A single tryptophan sits among the leucine and phenylalanine side chains of our helical target, a WXG100 family type VII secretion target. Facing it is an 89-residue, three-helix minibinder. Every structure and binding outcome here is computed, and none is measured.

Here is the target: MADTGQRRADHAKGLGGVSSLESARNSVEKIQDNVAQIAARSGVGGDEGQALLKLFRSWTGESQKVVVQISKMINALQENVDSANRLAQENRDLTEVLNSKTSQGVFEALR

And here is the starting design: DFEELSERFTEKEKELLLKLADQIEDFSPEAAERSRILAEANEEINRSIFKRVKDAADAGSEVFKKAAKELEEVLKEFIEELDELLEAE

Predicted complex (target, then binder):
């Protein structure tokens, strides 16, 4: 069978995608850390400080859902075709929510 | 300018996820579709949060003005990181 090199190239391309997804996840996590620190420094005073803290905690909470989805994509790329069916079903569900054009529905679907 | 930086950051983050979708499409169309969905979801999250920060700062909140100014420095740094990732791809 002469396709061993092509299969390894396809596998390497998949691992390149994993590396890029890991870099995107790391960037999101760095943003979360910086946002939390800004909230901690700025959110200590009064009603406005509590409003900032609540908003930024909401932001990092929603961003964590994105991190979880990126982690699922990484796992699927590493584990092969068997995970692809699970992703396809989840993508159909998410697309349905996005077509409803509601940010709350999008956040819930990304659980 | 917070509004300008937040928009540039959001656009580059979306561009990265869309570029990743194109790169992995042949290997895993399902993962590529997920990346495109995440690009849209993340864009909505960012724009909602940034709008609320800007509106509160424009309304005179000194807490949110300070937060927006600190976010500007963070966003500049991440825009540079995203530019590097987009060029490496």
């Amino acid at each position: 069978m002469a396709d061993t090199g092509q299969r390894r190239a396809d596998h390497a391309k998949g691992l390149g995608g994993v590396s890029s997804l890991e870099s995107a996840r790391n960037s999101v996590e760095k943003i979360q850390d910086n946002v939390a620190q800004i909230a901690a420094r700025s959110g200590v005073g009064g009603d406005e400080g509590q409003a900032l803290l609540k908003l930024f905690r909401s932001w990092t909470g929603e961003s964590q859902k994105v991190v979880v989805q990126i982690s699922k994509m990484i796992n699927a790329l590493q584990e092969n075709v068997d995970s692809a069916n699970r992703l396809a079903q989840e993508n159909r569900d998410l697309t349905e929510v996005l077509n409803s054009k509601t940010s709350q529905g999008v956040f819930e679907a990304l659980r | 300018d917070f509004e300008e930086l937040s928009e540039r950051f959001t656009e580059k983050e979306k561009e990265l996820l869309l570029k990743l979708a194109d790169q992995i499409e042949d290997f895993s169309p399902e993962a590529a579709e997920r990346s495109r969905i995440l690009a849209e979801a993340n864009e909505e999250i960012n724009r909602s949060i940034f709008k609320r920060v800007k509106d509160a700062a424009d309304a005179g909140s000194e807490v949110f003005k300070k937060a927006a100014k600190e976010l500007e420095e963070v966003l500049k740094e991440f825009i540079e990181e995203l530019d590097e990732l987009l060029e490496a791809e």

Each step edits the parent, meaning the best design so far. Edited residues always belong to the binder, and the residues they touch belong to the target.

We begin with E13->L/A67->I. E13 grazes V28 and I31, while A67 rests on L52. Against the target, this form is predicted to perform worse than the parent. It yields no reliable pose, so we can only suspect that isoleucine crowds a tight spot or that the glutamate is missed.

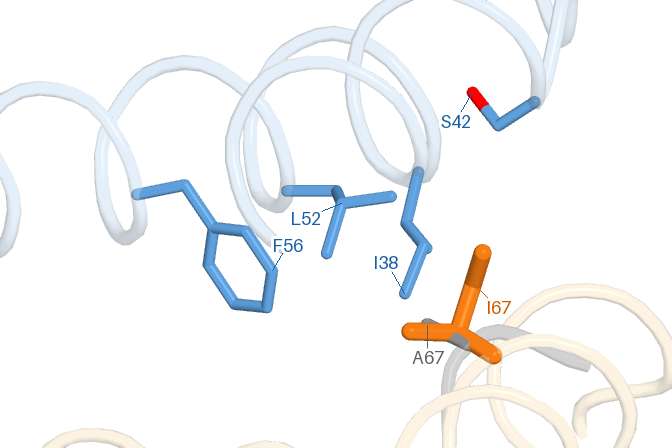
A67->I near target I38, L52 and F56, with the old side chain gray, the new one orange and target residues blue. Here and below, any dashes link polar atoms that lie close in one sampled model; the text counts only contacts that most of the models share.

Next comes F9->E/R34->L. F9 lies against I31; R34 hydrogen-bonds to Q69 and N91, pairs with E90, and touches M73 and L94. Binding-wise, the variant is modelled as impaired. E9 hardly reaches I31, and L34 keeps only M73. Lost aromatic packing or lost polar bonds could be responsible.

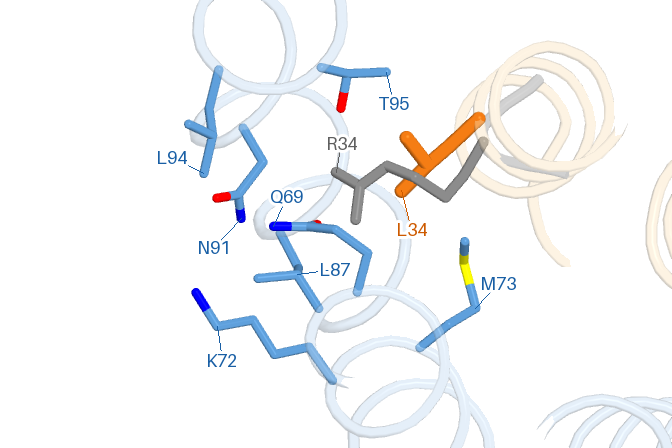
R34->L beside target Q69, M73 and N91.

Now take K66->S/L71->E on helix 3. K66 skims R41 and S42, while L71 nestles against I38, F56 and W59. The predicted verdict is a large loss. There is no dependable pose, but putting a charge among three hydrophobic side chains is the likelier cost.

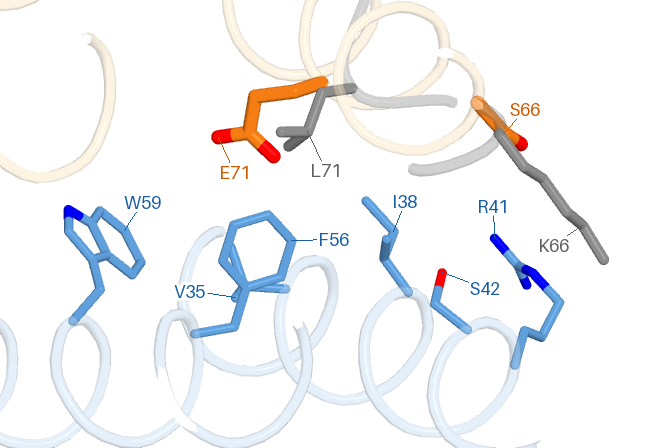
K66->S/L71->E with target I38, R41, F56 and W59.

I49->L/V53->A alters helix 2, where I49 contacts L55 and W59, and V53 meets F56. This form is expected to bind less well than the parent. Its placement is uncertain; perhaps reshaping one side chain and shortening the other covers the aromatic patch less snugly.

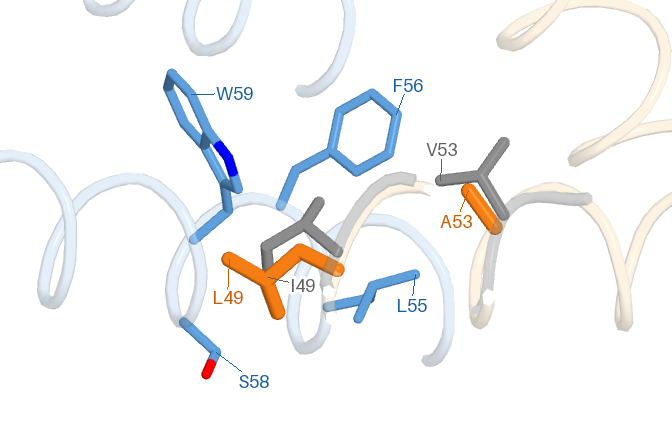
I49->L/V53->A facing target L55, F56 and W59.

In I24->L/K66->L, both original residues make only glancing contact, I24 with G17 and L77, and K66 with R41 and S42. Predicted binding is impaired. No trustworthy pose emerges, and those faint contacts do not explain the result.

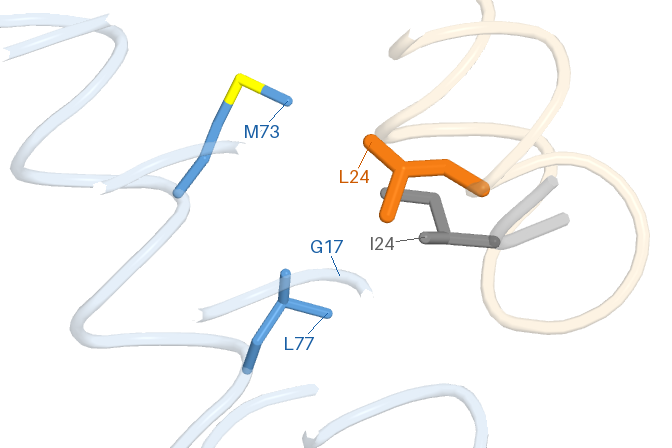
I24->L near target G17, M73 and L77.

Consider N46->Y/F64->I. N46 brushes W59, and F64 covers A51, L52 and L55. The computed verdict is a heavy loss, with no clear pose. Tyrosine may be too bulky beside the tryptophan, or isoleucine may fail to span what the phenylalanine ring covers.

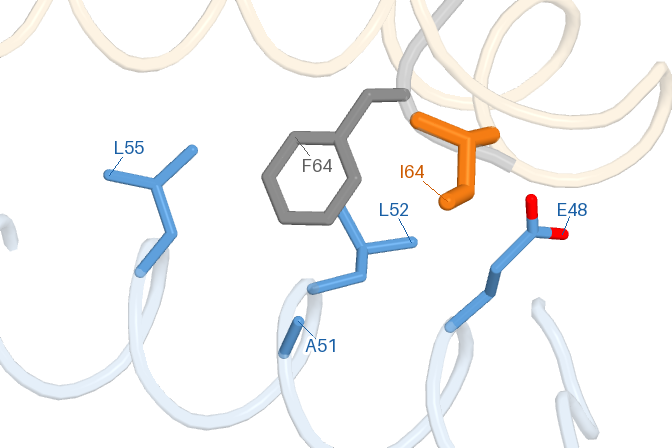
F64->I beside target A51, L52 and L55.

V63->N/V74->S makes two valines polar. V63 leans on E48 and L52, and V74 on N34. Against the target, this form is predicted to do far worse than the parent. The new contacts are unresolved, though removing nonpolar surface at two points along helix 3 plausibly loosens it.

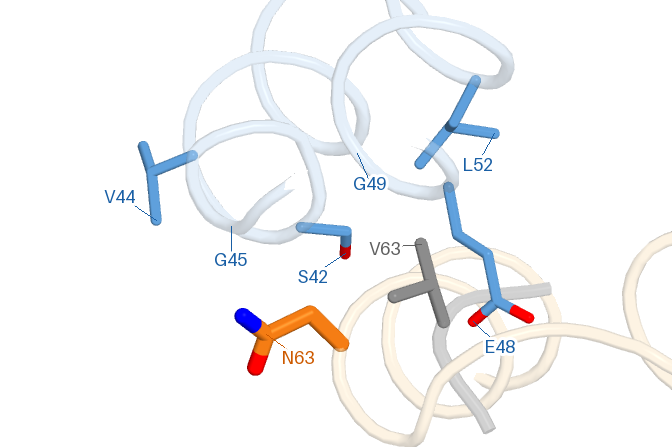
V63->N, laid onto the parent's pose, near target S42, E48 and L52.

E89->N changes the binder's last residue, which hydrogen-bonds to S20. Modelled binding is greatly improved, and this becomes the parent. N89 keeps that bond, while helix 1 shifts its contacts: binder L17 gains V66, binder I24 gains M73, and binder L20 trades S20 for L21. Removing a terminal negative charge may let the bundle settle differently, since the local bond alone cannot explain the gain.

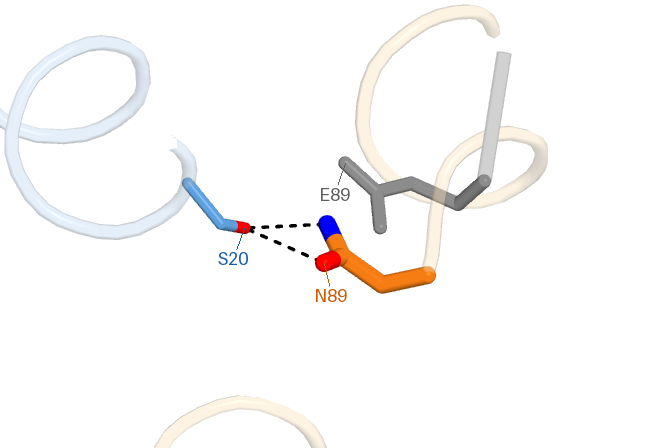
E89->N next to target S20.

On to F27->M. In this parent, F27 touches L77 and N80 and makes a backbone hydrogen bond to N80. The predicted verdict is a loss. Methionine keeps the same partners, so the difference may lie in how well a rigid ring fits compared with a flexible chain.

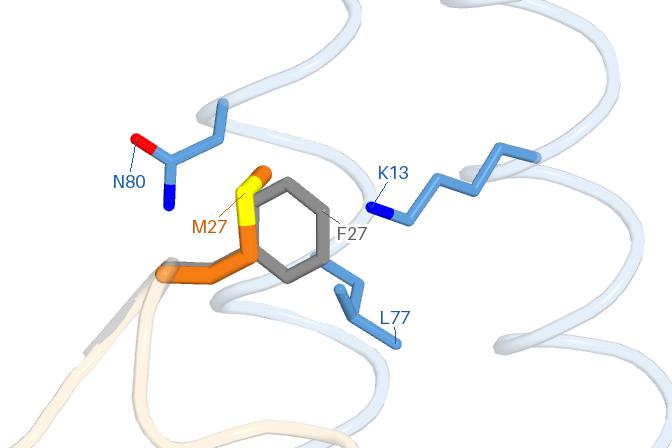
F27->M with target K13, L77 and N80.

With V74->E/F78->Q we return to helix 3, where V74 contacts I31 and N34, and F78 lies across S27, V28 and I31. This form is computed to fall far below the parent. E74 gains a hydrogen bond to N34 but leaves I31, and Q78 only skims its neighbours. The new bond apparently cannot repay the lost hydrophobic cover.

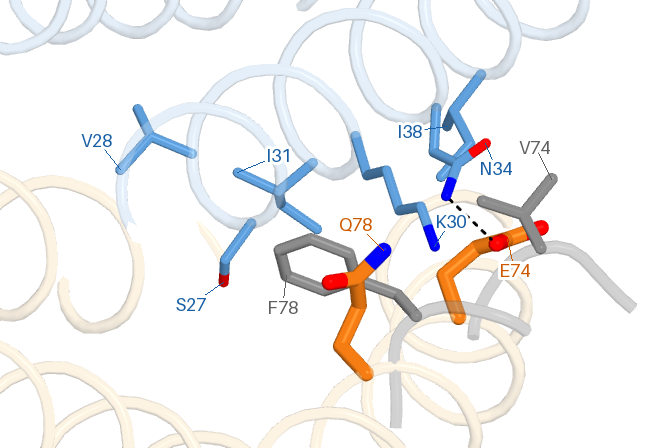
V74->E/F78->Q facing target S27, I31 and N34.

Then we have R34->Q/I49->F. R34 now just grazes Q69, and I49 sits on L55 and W59. Binding-wise, the variant is predicted to improve, and both edits carry forward. Q34 still only grazes Q69, whereas F49 adds F56 to its partners. Fuller aromatic packing is a reasonable explanation, although this step cannot divide the credit.

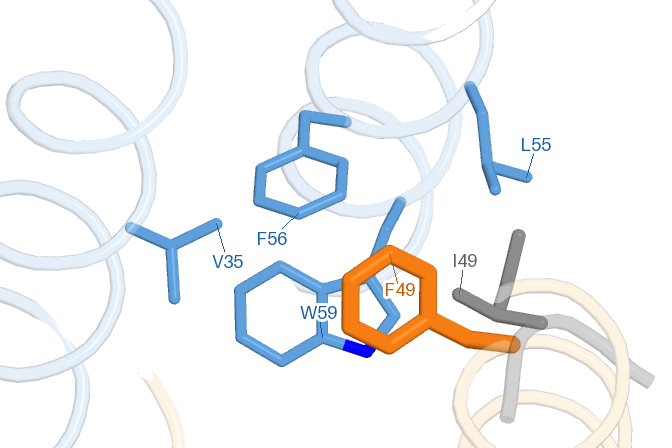
I49->F among target V35, L55, F56 and W59.

L38->F/F49->Y enlarges two side chains. L38 meets K65, V66 and Q69, and F49 meets L55, F56 and W59. The modelled verdict is a large loss. F38 keeps the leucine's partners, but Y49 gives up F56 for S58 and E62. Its hydroxyl may draw the ring toward polar ground; extra bulk at binder position 38 could also hurt.

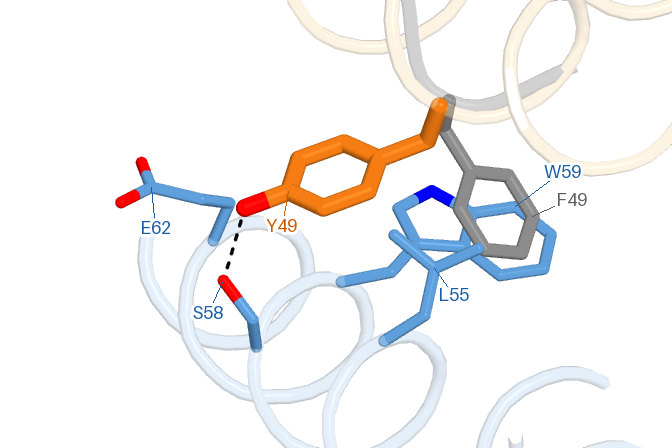
F49->Y near target L55, S58, W59 and E62, with the old binder laid onto the new pose.

L38->Y/L71->F replaces that same leucine, along with L71, which touches I38 and F56. Against the target, this form is expected to perform much worse than the parent. Y38 retains only Q69, while F71 adds V35. One or both rings may be too large for spaces that suit leucine.

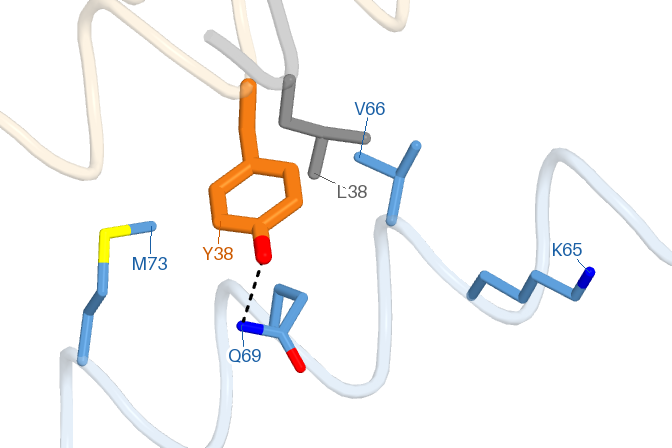
L38->Y beside target K65, V66 and Q69.

N46->E stands alone, replacing an asparagine that now hydrogen-bonds to W59. Computed binding is severely impaired. Glutamate still lies against the tryptophan, but the bond is gone. This spot seems to need a short, neutral polar group, which would also fit the earlier result involving tyrosine.

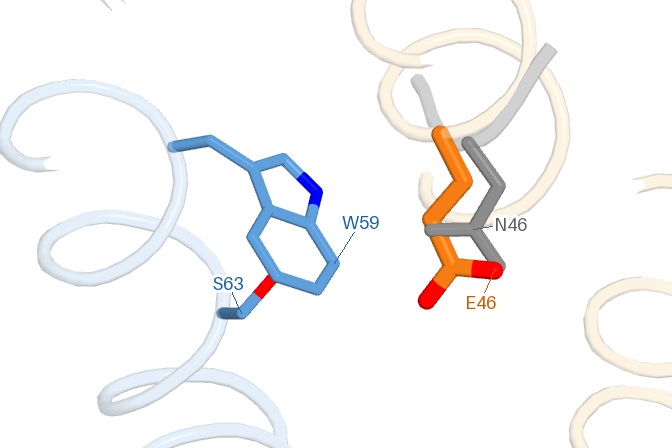
N46->E by target W59 and S63, with the old binder laid onto the new pose.

Now look at L20->A/A56->R. L20 contacts L21 and M73, while A56 has no consistent partner. The predicted verdict is a gain, and both edits join the parent. A20 tucks against S20 and L21, R56 only brushes A51 and R111, and binder E13 gains hydrogen bonds to S27 and the backbone of V28. The smaller residue may let helix 1 reseat, though arginine could contribute too.

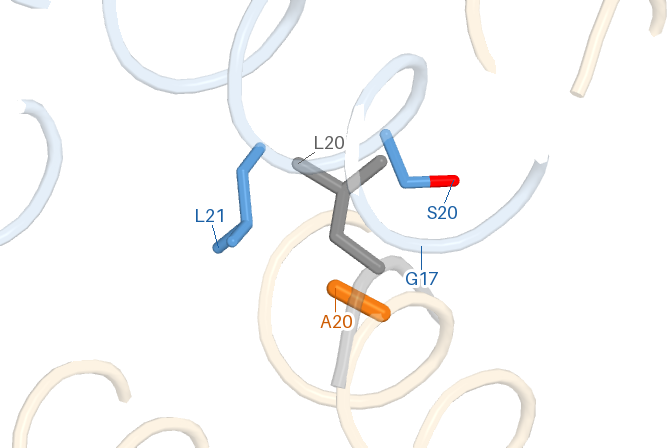
L20->A near target G17, S20 and L21, with the old binder laid onto the new pose.

In Q34->L/F78->Q, the outgoing Q34 touches M73 and N91 and bonds to the backbone of R92, while F78 rests on K30 and I31. This form is predicted to perform on a par with the parent, which we keep. L34 loses the bond but adds L87 and A88. Q78 retains the ring's partners and hydrogen-bonds to N34 and the backbones of S27 and I31. Packing and polar bonds may be trading evenly.

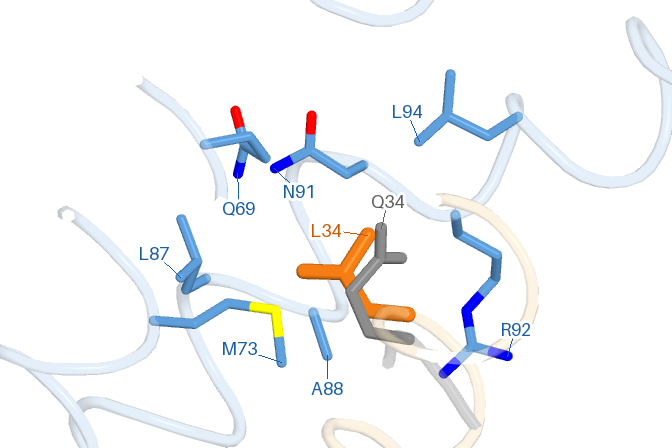
Q34->L among target M73, L87, A88, N91 and R92.

F78->Q/L85->E pairs the same replacement over K30 and I31 with an edit to L85, which touches S23. Modelled binding is essentially unchanged, so the parent stays. Q78 forms the same hydrogen bonds, and E85 adds one to S23. Glutamine thus looks tolerable at binder position 78, which points toward V74->E in the earlier large loss, albeit in a different parent.

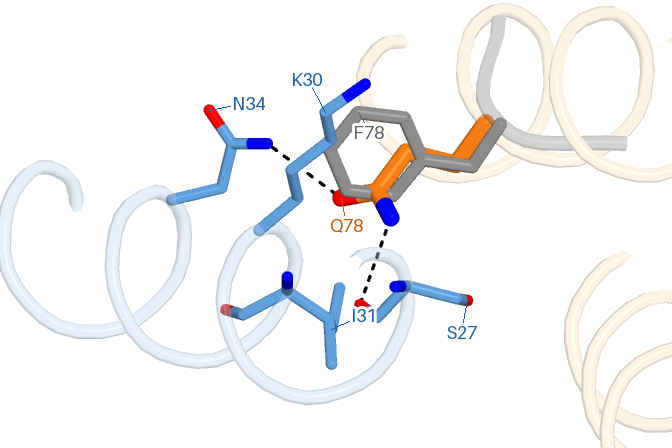
F78->Q with target S27, K30, I31 and N34.

S61->G/V63->F sits where a loop enters helix 3. S61 hydrogen-bonds to E48, and V63 contacts S42, E48 and L52. The computed verdict is neutral, and neither edit is kept. G61 scarcely reaches E48, and F63 lies on E48 and G49. The backbones of binder residues 62 to 64 now bond to E48, perhaps compensating for the missing serine.

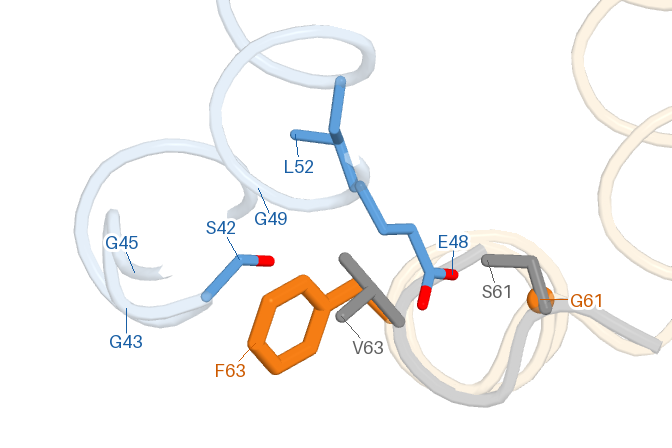
S61->G/V63->F near target S42, E48, G49 and L52.

The best design overall therefore carries L20->A/R34->Q/I49->F/A56->R/E89->N. Its predicted binding is far better than the starting design's, and its interface is modelled with confidence.

Here is its sequence: DFEELSERFTEKEKELLLKAADQIEDFSPEAAEQSRILAEANEEINRSFFKRVKDRADAGSEVFKKAAKELEEVLKEFIEELDELLEAN

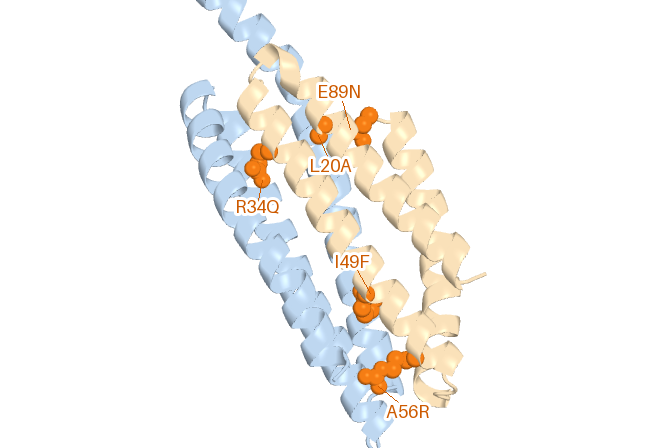
The final complex, with the target pale blue, the binder pale orange and side chains that differ from the start as orange spheres.

So what does this target want from a binder? The predictions favor hydrophobic cover over target I38, L52, L55, F56 and W59, supplied by binder F49, V53, F64 and L71, with a neutral N46 hydrogen-bonding to the tryptophan. Further along the binder, they favor phenylalanine over methionine at 27 and asparagine over glutamate at 89. Paired edits suggest, less firmly, a small residue at 20, leucine at 38 and valine at 74. Binder positions 34, 61, 63, 78 and 85 appear more forgiving when new packing or hydrogen bonds replace the old.

The clearest thing to avoid is glutamate at binder position 46. The predictions also lean against charge at 71, polar residues at 74, tyrosine at 49, and rings at 38 or 71, though each of those comes with a second edit. Around this tryptophan, the right shape appears to matter as much as being hydrophobic.